# Questions at the Interface: Redesigning a Minibinder Against a CheW-like Protein

The target is the CheW-like domain-containing protein from Cyanophyceae.

Target sequence: MLSNQKKEETLKFLIFAMGNLNLAVGIDSVIRIIPLPKIHRSGDKLLGIATYEEREVLVIDLYKRIYGTETNITKGFLLILSGKNSLYGITIAALPNVQDVPVQSLQPVPSEYRDRDTLGISSHMMHVSIKKSDPQTVFLLDTELLLKMAS

Starting binder: QLLRRFSGAPNRRARRIALRQMRKITYARLREILSELIEAAGSEETREEYRQTLRDYEEEEAEAEREEEEEEREQ

A model of the two together, with the target as the first chain:
């Protein structure tokens, strides 16, 4: 038996609930998680602006994008993510989990799912045992699709 | 994805150095994030879960550092 058998490659993710979904971002995309700040919104309130360390953060109400309805998040968090040339943020209601996931478990989102609003912003899906539970489906957000949605 | 860095390394030594640097950057990020989660946790049970996760990653990094030290001595 080869004692040097290479263990499968993993990536580190931040996994959080959004309604009935489990979503993820790569840990390297995460700048900070802060208590929900003041967010300046206009129009249909899908987009807003917050300030973090004197920088503007484009805030996306992902719940509204996915479900089409307002959420009453009065105590939540802002997940600040690194974009190509900017900071953007996602409002979340519950604190996330940090977890390793095997690379081989990542599957591209099937084309039949890409026509749905929920999955138009995800690049991959994976099955993860969150807190040693039975495996659940987790959708990996695509930062380029999120930025495209915001512009 | 702009998060892919390994394919740009010119040779095996440079690739190894880049991987080490990325591991250390990722670990620093994990420590900051988990510290924030520990502070934000609403229950001691949740806080301890985050603390255990942080300890697990601290052990992972310590093992990686020991392996680096062994490699340096073998040169």
């Amino acid at each position: 038996m080869l004692s040097n058998q290479k263990k499968e490659e993993t990536l580190k993710f931040l996994i959080f609930a959004m309604g009935n979904l489990n979503l993820a971002v790569g840990i390297d995309s995460v700048i900070r998680i802060i208590p929900l700040p003041k967010i300046h919104r206009s129009g249909d309130k899908l987009l807003g602006i917050a300030t973090y360390e004197e920088r503007e953060v484009l805030v996306i109400d992902l719940y509204k994008r996915i479900y089409g309805t307002e959420t009453n998040i009065t105590k939540g968090f802002l997940l600040i993510l690194s974009g190509k040339n900017s900071l953007y943020g996602i409002t979340i209601a519950a604190l996330p989990n940090v977890q390793d996931v095997p690379v081989q478990s990542l599957q591209p989102v099937p084309s039949e799912y890409r026509d749905r609003d929920t999955l138009g912003i995800s690049s991959h899906m994976m099955h993860v045992s969150i807190k040693k539970s039975d495996p659940q489906t987790v959708f990996l957000l695509d930062t380029e699709l999120l930025l495209k949605m915001a512009s | 994805q702009l998060l892919r860095r390994f394919s740009g390394a010119p040779n095996r030594r440079a690739r190894r150095i880049a991987l080490r640097q990325m591991r250390k950057i990722t670990y620093a990020r994990l420590r900051e994030i988990l510290s924030e989660l520990i502070e934000a946790a609403g229950s001691e049970e949740t806080r301890e879960e985050y603390r255990q996760t942080l300890r697990d990653y601290e052990e992972e990094e310590a093992e990686a550092e020991r392996e680096e030290e062994e490699e340096e001595r073998e040169q």

Every structure and outcome here is computed: a structure prediction model's interface score, not a laboratory assay, decides how each design is judged.

## L34Y

The starting design is the first incumbent. Relative to it, would L34Y be expected to raise or lower binding to the target?

Prediction: L34Y most likely lowers it, and by a large margin. L34 sits on the binder's helix 1 and packs against the target's V98. Y34 makes little contact there, and the whole pose shifts. The binder's T26 loses its hydrogen bond to the target's D28, and E36 loses its bond to the backbone of the target's I33. New contacts near the binder's N-terminus, including R4 with the target's D142, don't make up for this. Tyrosine is probably too bulky for this spot. L34 stays.

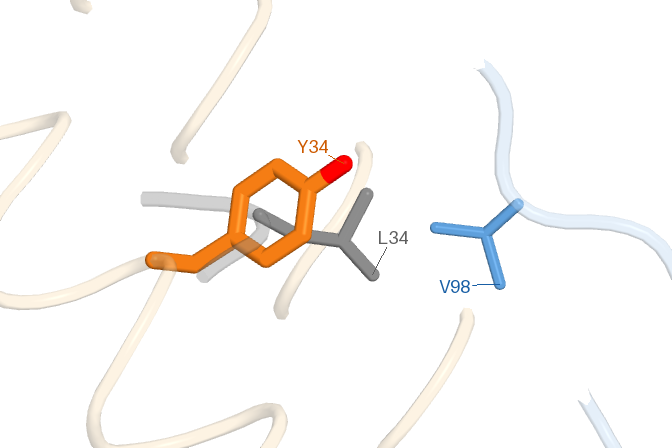
Close-up of L34Y, with the old side chain in gray, the new one in orange and the target's V98 in blue. Here and below, any dashes link polar atoms that lie close in one sampled model; the discussion ignores those that don't recur across predictions.

## I33V

What is the net effect on binding when the incumbent is altered to give the I33V variant?

Prediction: I33V gives a net gain in binding. Position 33, also on helix 1, packs on the target's I27 and V30, and the slightly smaller valine keeps both contacts. Nearby, the binder's E32 now forms a salt bridge with the target's R32. That extra pairing of opposite charges may help, though the contacts don't prove it is the cause. V33 is carried forward, and this design becomes the incumbent.

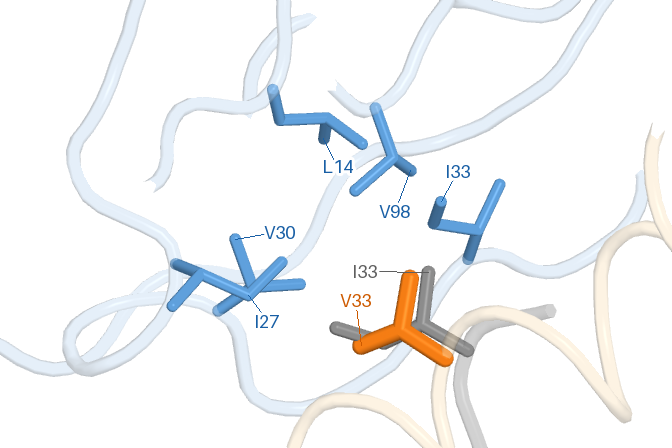
Close-up of I33V with the target's L14, I27, V30, I33 and V98.

## Y57Q

Say we engineer Y57Q into the binder. Gain, loss, or no real change in binding?

Prediction: Y57Q brings a loss, and a large one. Y57, on helix 2, packs on the target's K12, V98 and D100 and hydrogen-bonds to D100. Q57 still bonds to D100, and to K12 as well, but its packing shrinks to K12 alone. Hydrogen bonds at this position evidently don't suffice; the likely shortfall is the broad aromatic surface that glutamine lacks. The binder's T26 and E32 also lose their polar contacts with the target's D28 and R32. Y57 stays.

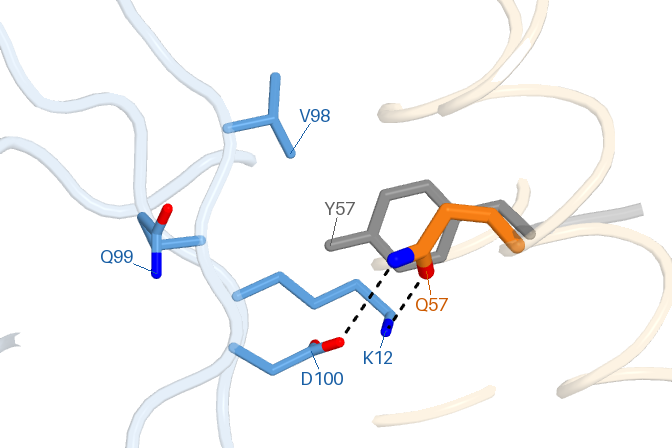
Close-up of Y57Q with the target's K12, V98, Q99 and D100.

## Y57W

Does binding survive Y57W intact?

Prediction: no, Y57W weakens it severely. Here the aromatic character is kept, but the side chain is larger and has no hydroxyl. Y57 both packs and hydrogen-bonds in the incumbent; for W57 the model settles on no reliable placement, so there are no new contacts to compare. Tryptophan's extra bulk may be hard to fit, but that remains a guess. The incumbent keeps its tyrosine.

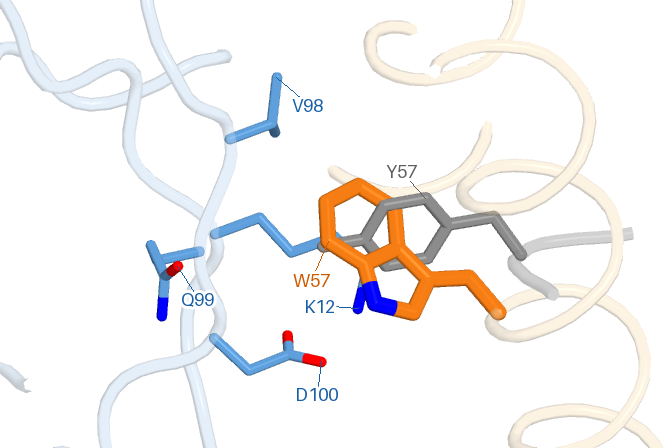
Close-up of Y57W with the target's K12, V98, Q99 and D100.

## Y50S

Does Y50S disrupt the binder's association with the target?

Prediction: yes, with Y50S association is strongly disrupted. Y50, on helix 2, packs on the target's L95, and its side chain hydrogen-bonds to the backbone of P96. The model gives no trustworthy position for S50, so the new contacts can't be read. A likely reason for the loss is size: serine is far too small to offer tyrosine's packing surface. The replacement is dropped.

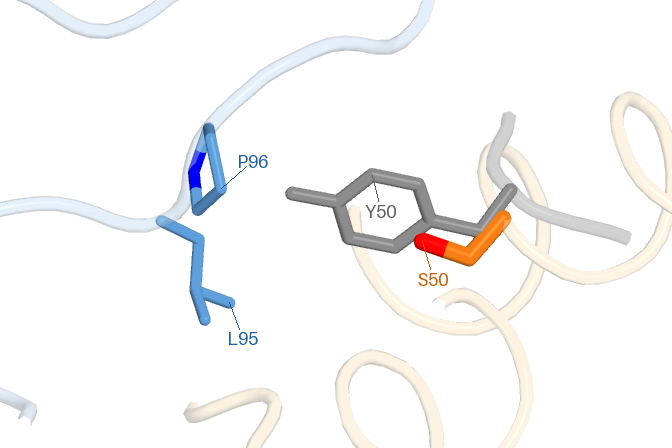
Close-up of Y50S with the target's L95 and P96.

## Y57F

With respect to the target, would you kindly let me know whether the Y57F variant is predicted to be an improvement on the incumbent?

Prediction: no, Y57F is a step backward, a plain loss rather than a drastic one. This is an instructive replacement because it removes little more than the hydroxyl. F57 still packs on the target's K12, V98 and D100, just as Y57 does, but the hydrogen bond to D100 is gone. The loss of that bond is the natural explanation. Y57 remains.

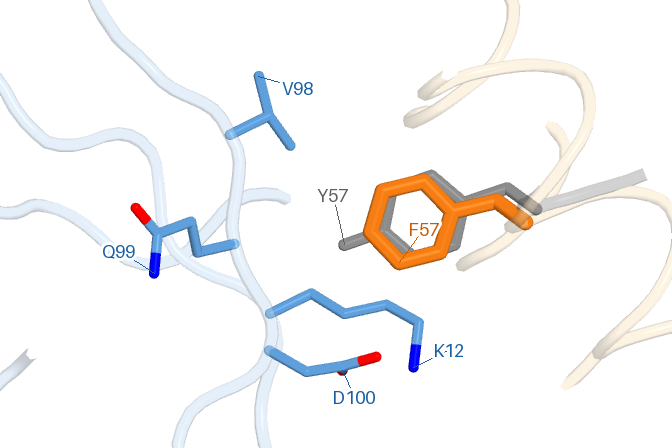
Close-up of Y57F with the target's K12, V98, Q99 and D100.

## L34N

Relative to the incumbent, would L34N be expected to raise or lower binding to the target?

Prediction: L34N most likely lowers it, by a wide margin. Where L34 packs on the target's V98, N34 scarcely meets it. Asparagine is polar and shorter, a poor partner for a greasy valine. A new contact between the binder's L2 and the target's D28 doesn't rescue the design. L34 is retained.

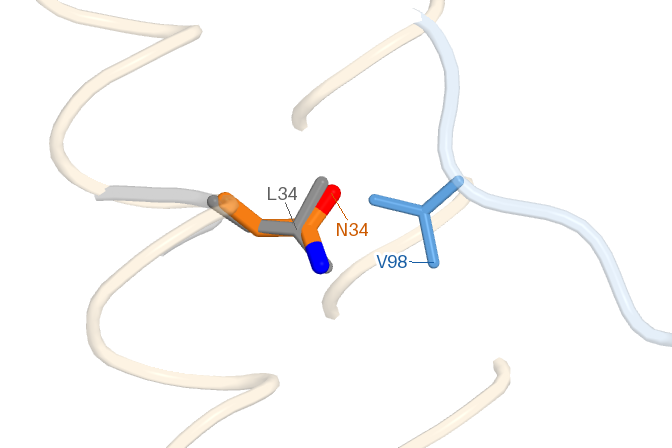
Close-up of L34N with the target's V98.

## Y50M

What is the net effect on binding when the incumbent is altered to give the Y50M variant?

Prediction: Y50M causes a net loss in binding, and a large one. M50 is greasy and still packs on the target's L95, as Y50 does. What disappears is the hydrogen bond to the backbone of the target's P96, which methionine can't supply in tyrosine's way. The binder's A40, across on helix 1, also loses its packing on L95. Keeping the greasy contact alone seems not to be enough. Y50 stays.

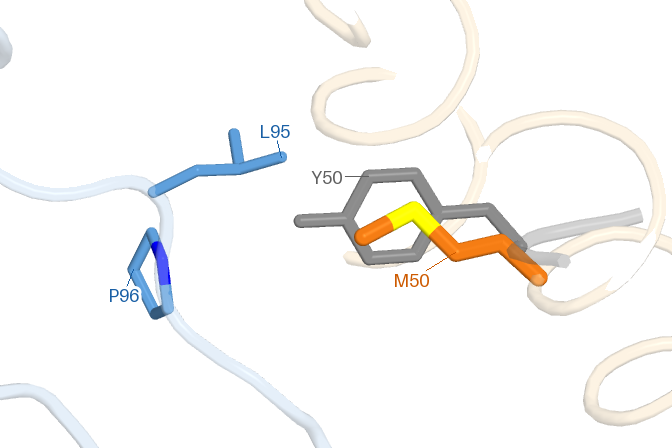
Close-up of Y50M with the target's L95 and P96.

## E60N

Say we engineer E60N into the binder. Gain, loss, or no real change in binding?

Prediction: E60N brings a large loss. E60, on helix 2, forms a salt bridge with the target's K12, though it also sits near the like-charged D100. N60 carries no charge and holds no lasting contact with the target. Losing the attraction to K12 probably outweighs any relief from D100. Elsewhere, the binder's T26 and L30 lose contacts with the target's D28 and I27, while L2, L3 and F6 pick up others. E60 is kept.

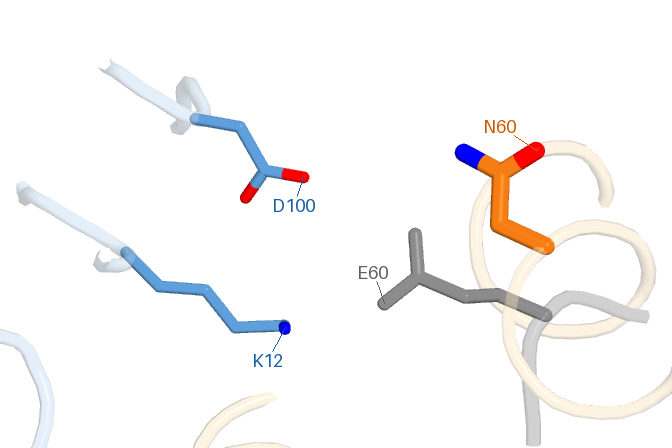
Close-up of E60N with the target's K12 and D100.

## E60H

Does binding survive E60H intact?

Prediction: no, E60H weakens it greatly. The incumbent's E60 pairs its negative charge with the target's K12. Histidine has no negative charge to offer, which probably explains the loss, but the model can't place H60 with any assurance, so its contacts give no direct support. The replacement is set aside.

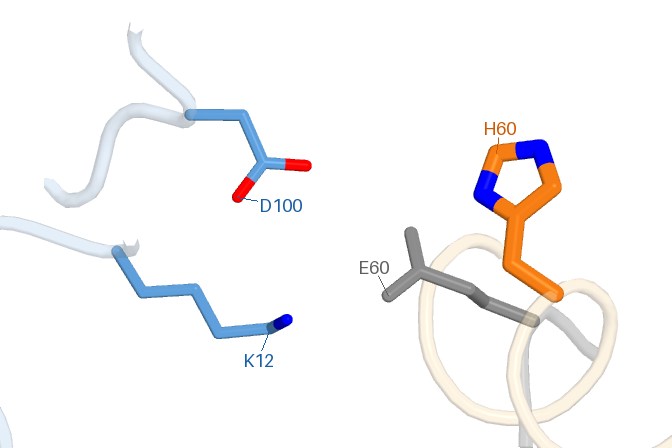
Close-up of E60H with the target's K12 and D100.

## E49K

Does E49K disrupt the binder's association with the target?

Prediction: yes, E49K disrupts association badly. E49, on helix 2, forms a salt bridge with the target's K131. K49 reverses the charge, and no stable contact with the target remains. Two positive charges repel, so the likely reason is that an attraction has been exchanged for a repulsion. The incumbent keeps E49.

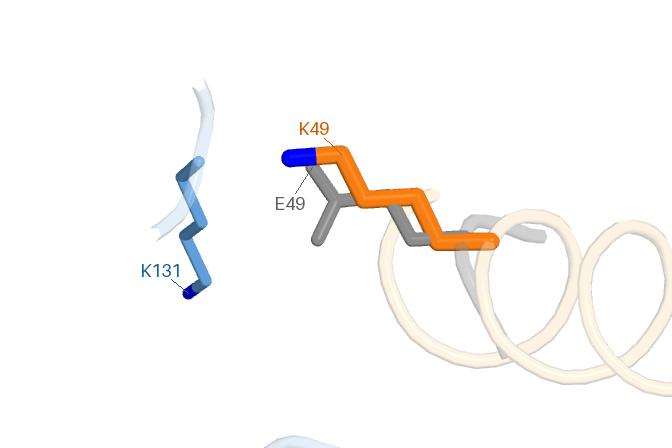
Close-up of E49K with the target's K131.

## L37I

With respect to the target, would you kindly let me know whether the L37I variant is predicted to be an improvement on the incumbent?

Prediction: no, L37I is a large step backward. L37, on helix 1, packs on the target's I33, L95 and P96. Isoleucine is just as greasy and has the same number of atoms, only branched differently, so one might expect it to be tolerated. The model finds no dependable position for I37, and the contacts don't explain the size of the drop. Side-chain shape may matter here. L37 stays.

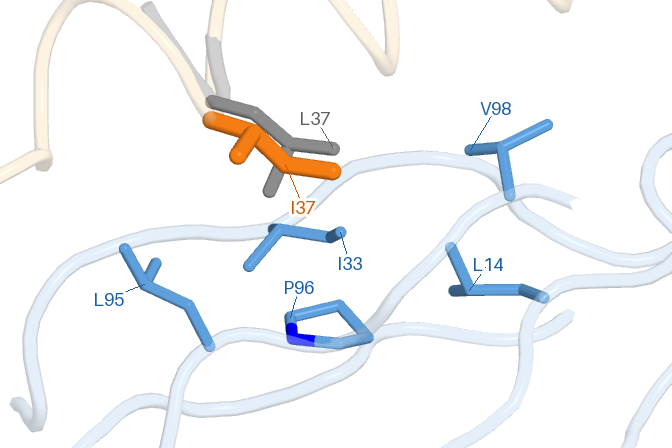
Close-up of L37I with the target's L14, I33, L95, P96 and V98.

## Y50L

Relative to the incumbent, would Y50L be expected to raise or lower binding to the target?

Prediction: Y50L most likely lowers it, and strongly. Y50 packs on the target's L95 and bonds to the backbone of P96; L50 only grazes L95 and has no polar group for P96. The binder's A40 loses its hold on L95 too. Leucine, smaller than tyrosine and wholly nonpolar, seems to fall short on both counts. Y50 is kept.

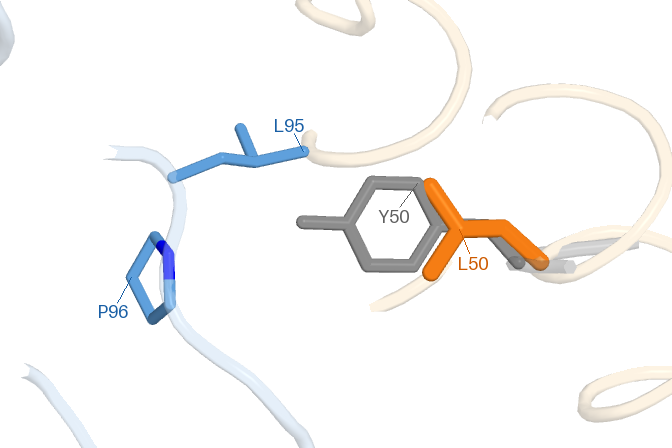
Close-up of Y50L with the target's L95 and P96.

## Y57K

What is the net effect on binding when the incumbent is altered to give the Y57K variant?

Prediction: Y57K produces a large net loss in binding. K57 forms a salt bridge with the target's D100 and still packs on K12, but it places a positive charge beside K12's own and gives up Y57's packing on V98. The binder's V33 and T53 gain contacts with the target's L14 and V98, without rescuing the design. The likely cost is like-charge repulsion together with the lost aromatic ring. Y57 stays.

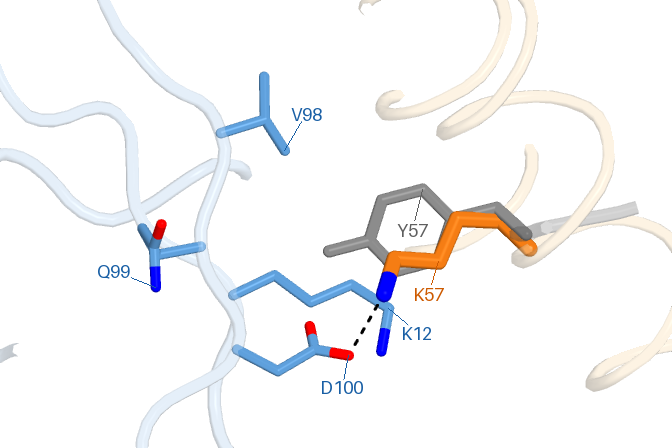
Close-up of Y57K with the target's K12, V98, Q99 and D100.

## Y57R

Say we engineer Y57R into the binder. Gain, loss, or no real change in binding?

Prediction: Y57R brings a large loss. Arginine, like lysine, is positive and lacks tyrosine's aromatic ring, and the target's K12 is close to this position. The same repulsion may be at work, but R57 has no reliably modelled position, so the contacts can't confirm it. The incumbent is unchanged.

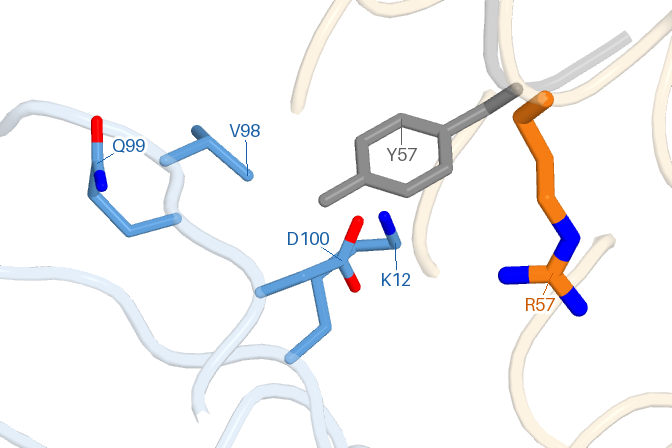
Close-up of Y57R with the target's K12, V98, Q99 and D100.

## A40L

Does binding survive A40L intact?

Prediction: yes, and with A40L it improves. A40, on helix 1, packs on the target's F77 and L95. The larger L40 keeps both and reaches I33 and P35 as well. More greasy surface against greasy neighbors is the probable reason. The salt bridge between the binder's E32 and the target's R32 disappears, yet the design still comes out ahead. L40 is carried forward alongside V33.

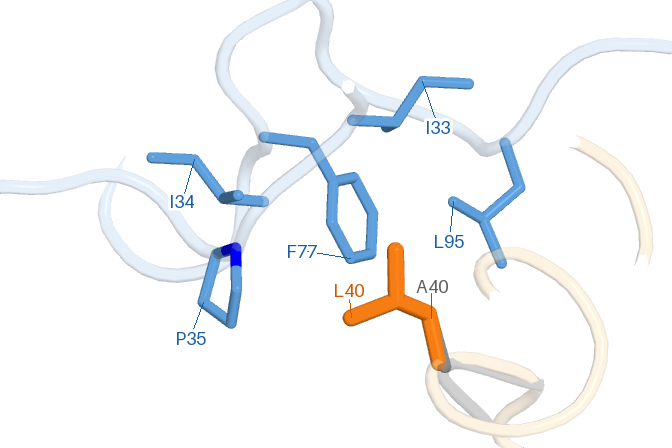
Close-up of A40L with the target's I33, I34, P35, F77 and L95.

## The final design

The overall best is the starting design with I33V + A40L, predicted to bind better than the start.

Final binder: QLLRRFSGAPNRRARRIALRQMRKITYARLREVLSELIELAGSEETREEYRQTLRDYEEEEAEAEREEEEEEREQ

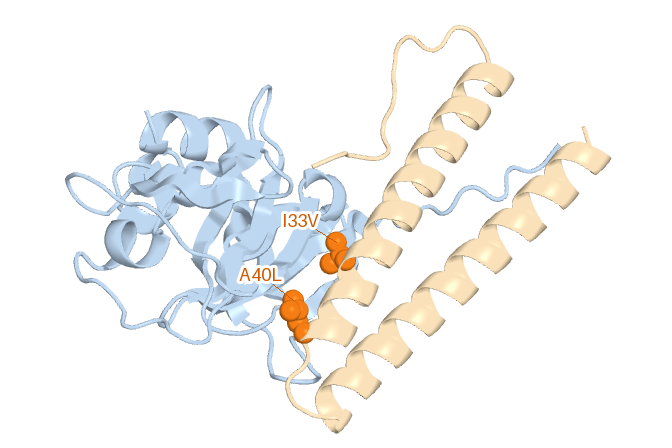
The whole final complex, with the target in pale blue, the binder in pale orange and the side chains that differ from the start as orange spheres.

## What this target wants from a binder

The predictions favor a greasy helix 1 flanked by a helix 2 that mixes aromatic and charged side chains. On helix 1, position 34 wants leucine against the target's V98; a bulkier tyrosine and a polar asparagine both fail. Position 37 also favors leucine, with even isoleucine rejected for reasons the contacts leave open. Position 33 accepts valine over isoleucine, and position 40 rewards the step from alanine to leucine, which covers more of the patch formed by the target's I33, P35, F77 and L95.

On helix 2, positions 50 and 57 both favor tyrosine, which packs and hydrogen-bonds at once. At 57, phenylalanine keeps the packing and loses least, while glutamine and lysine keep a polar link to D100 and lose more. At 50, methionine keeps packing on L95 and still falls far behind. Positions 49 and 60 favor glutamate, facing the target's K131 and K12.

What to avoid, then, is positive charge near those lysines, polar groups against V98, and swapping either tyrosine for a side chain that does only half its work. The bond between the binder's E32 and the target's R32 looks dispensable, since it came with one gain and vanished with the other. All of this is computed guidance, and only experiment can show whether the design binds.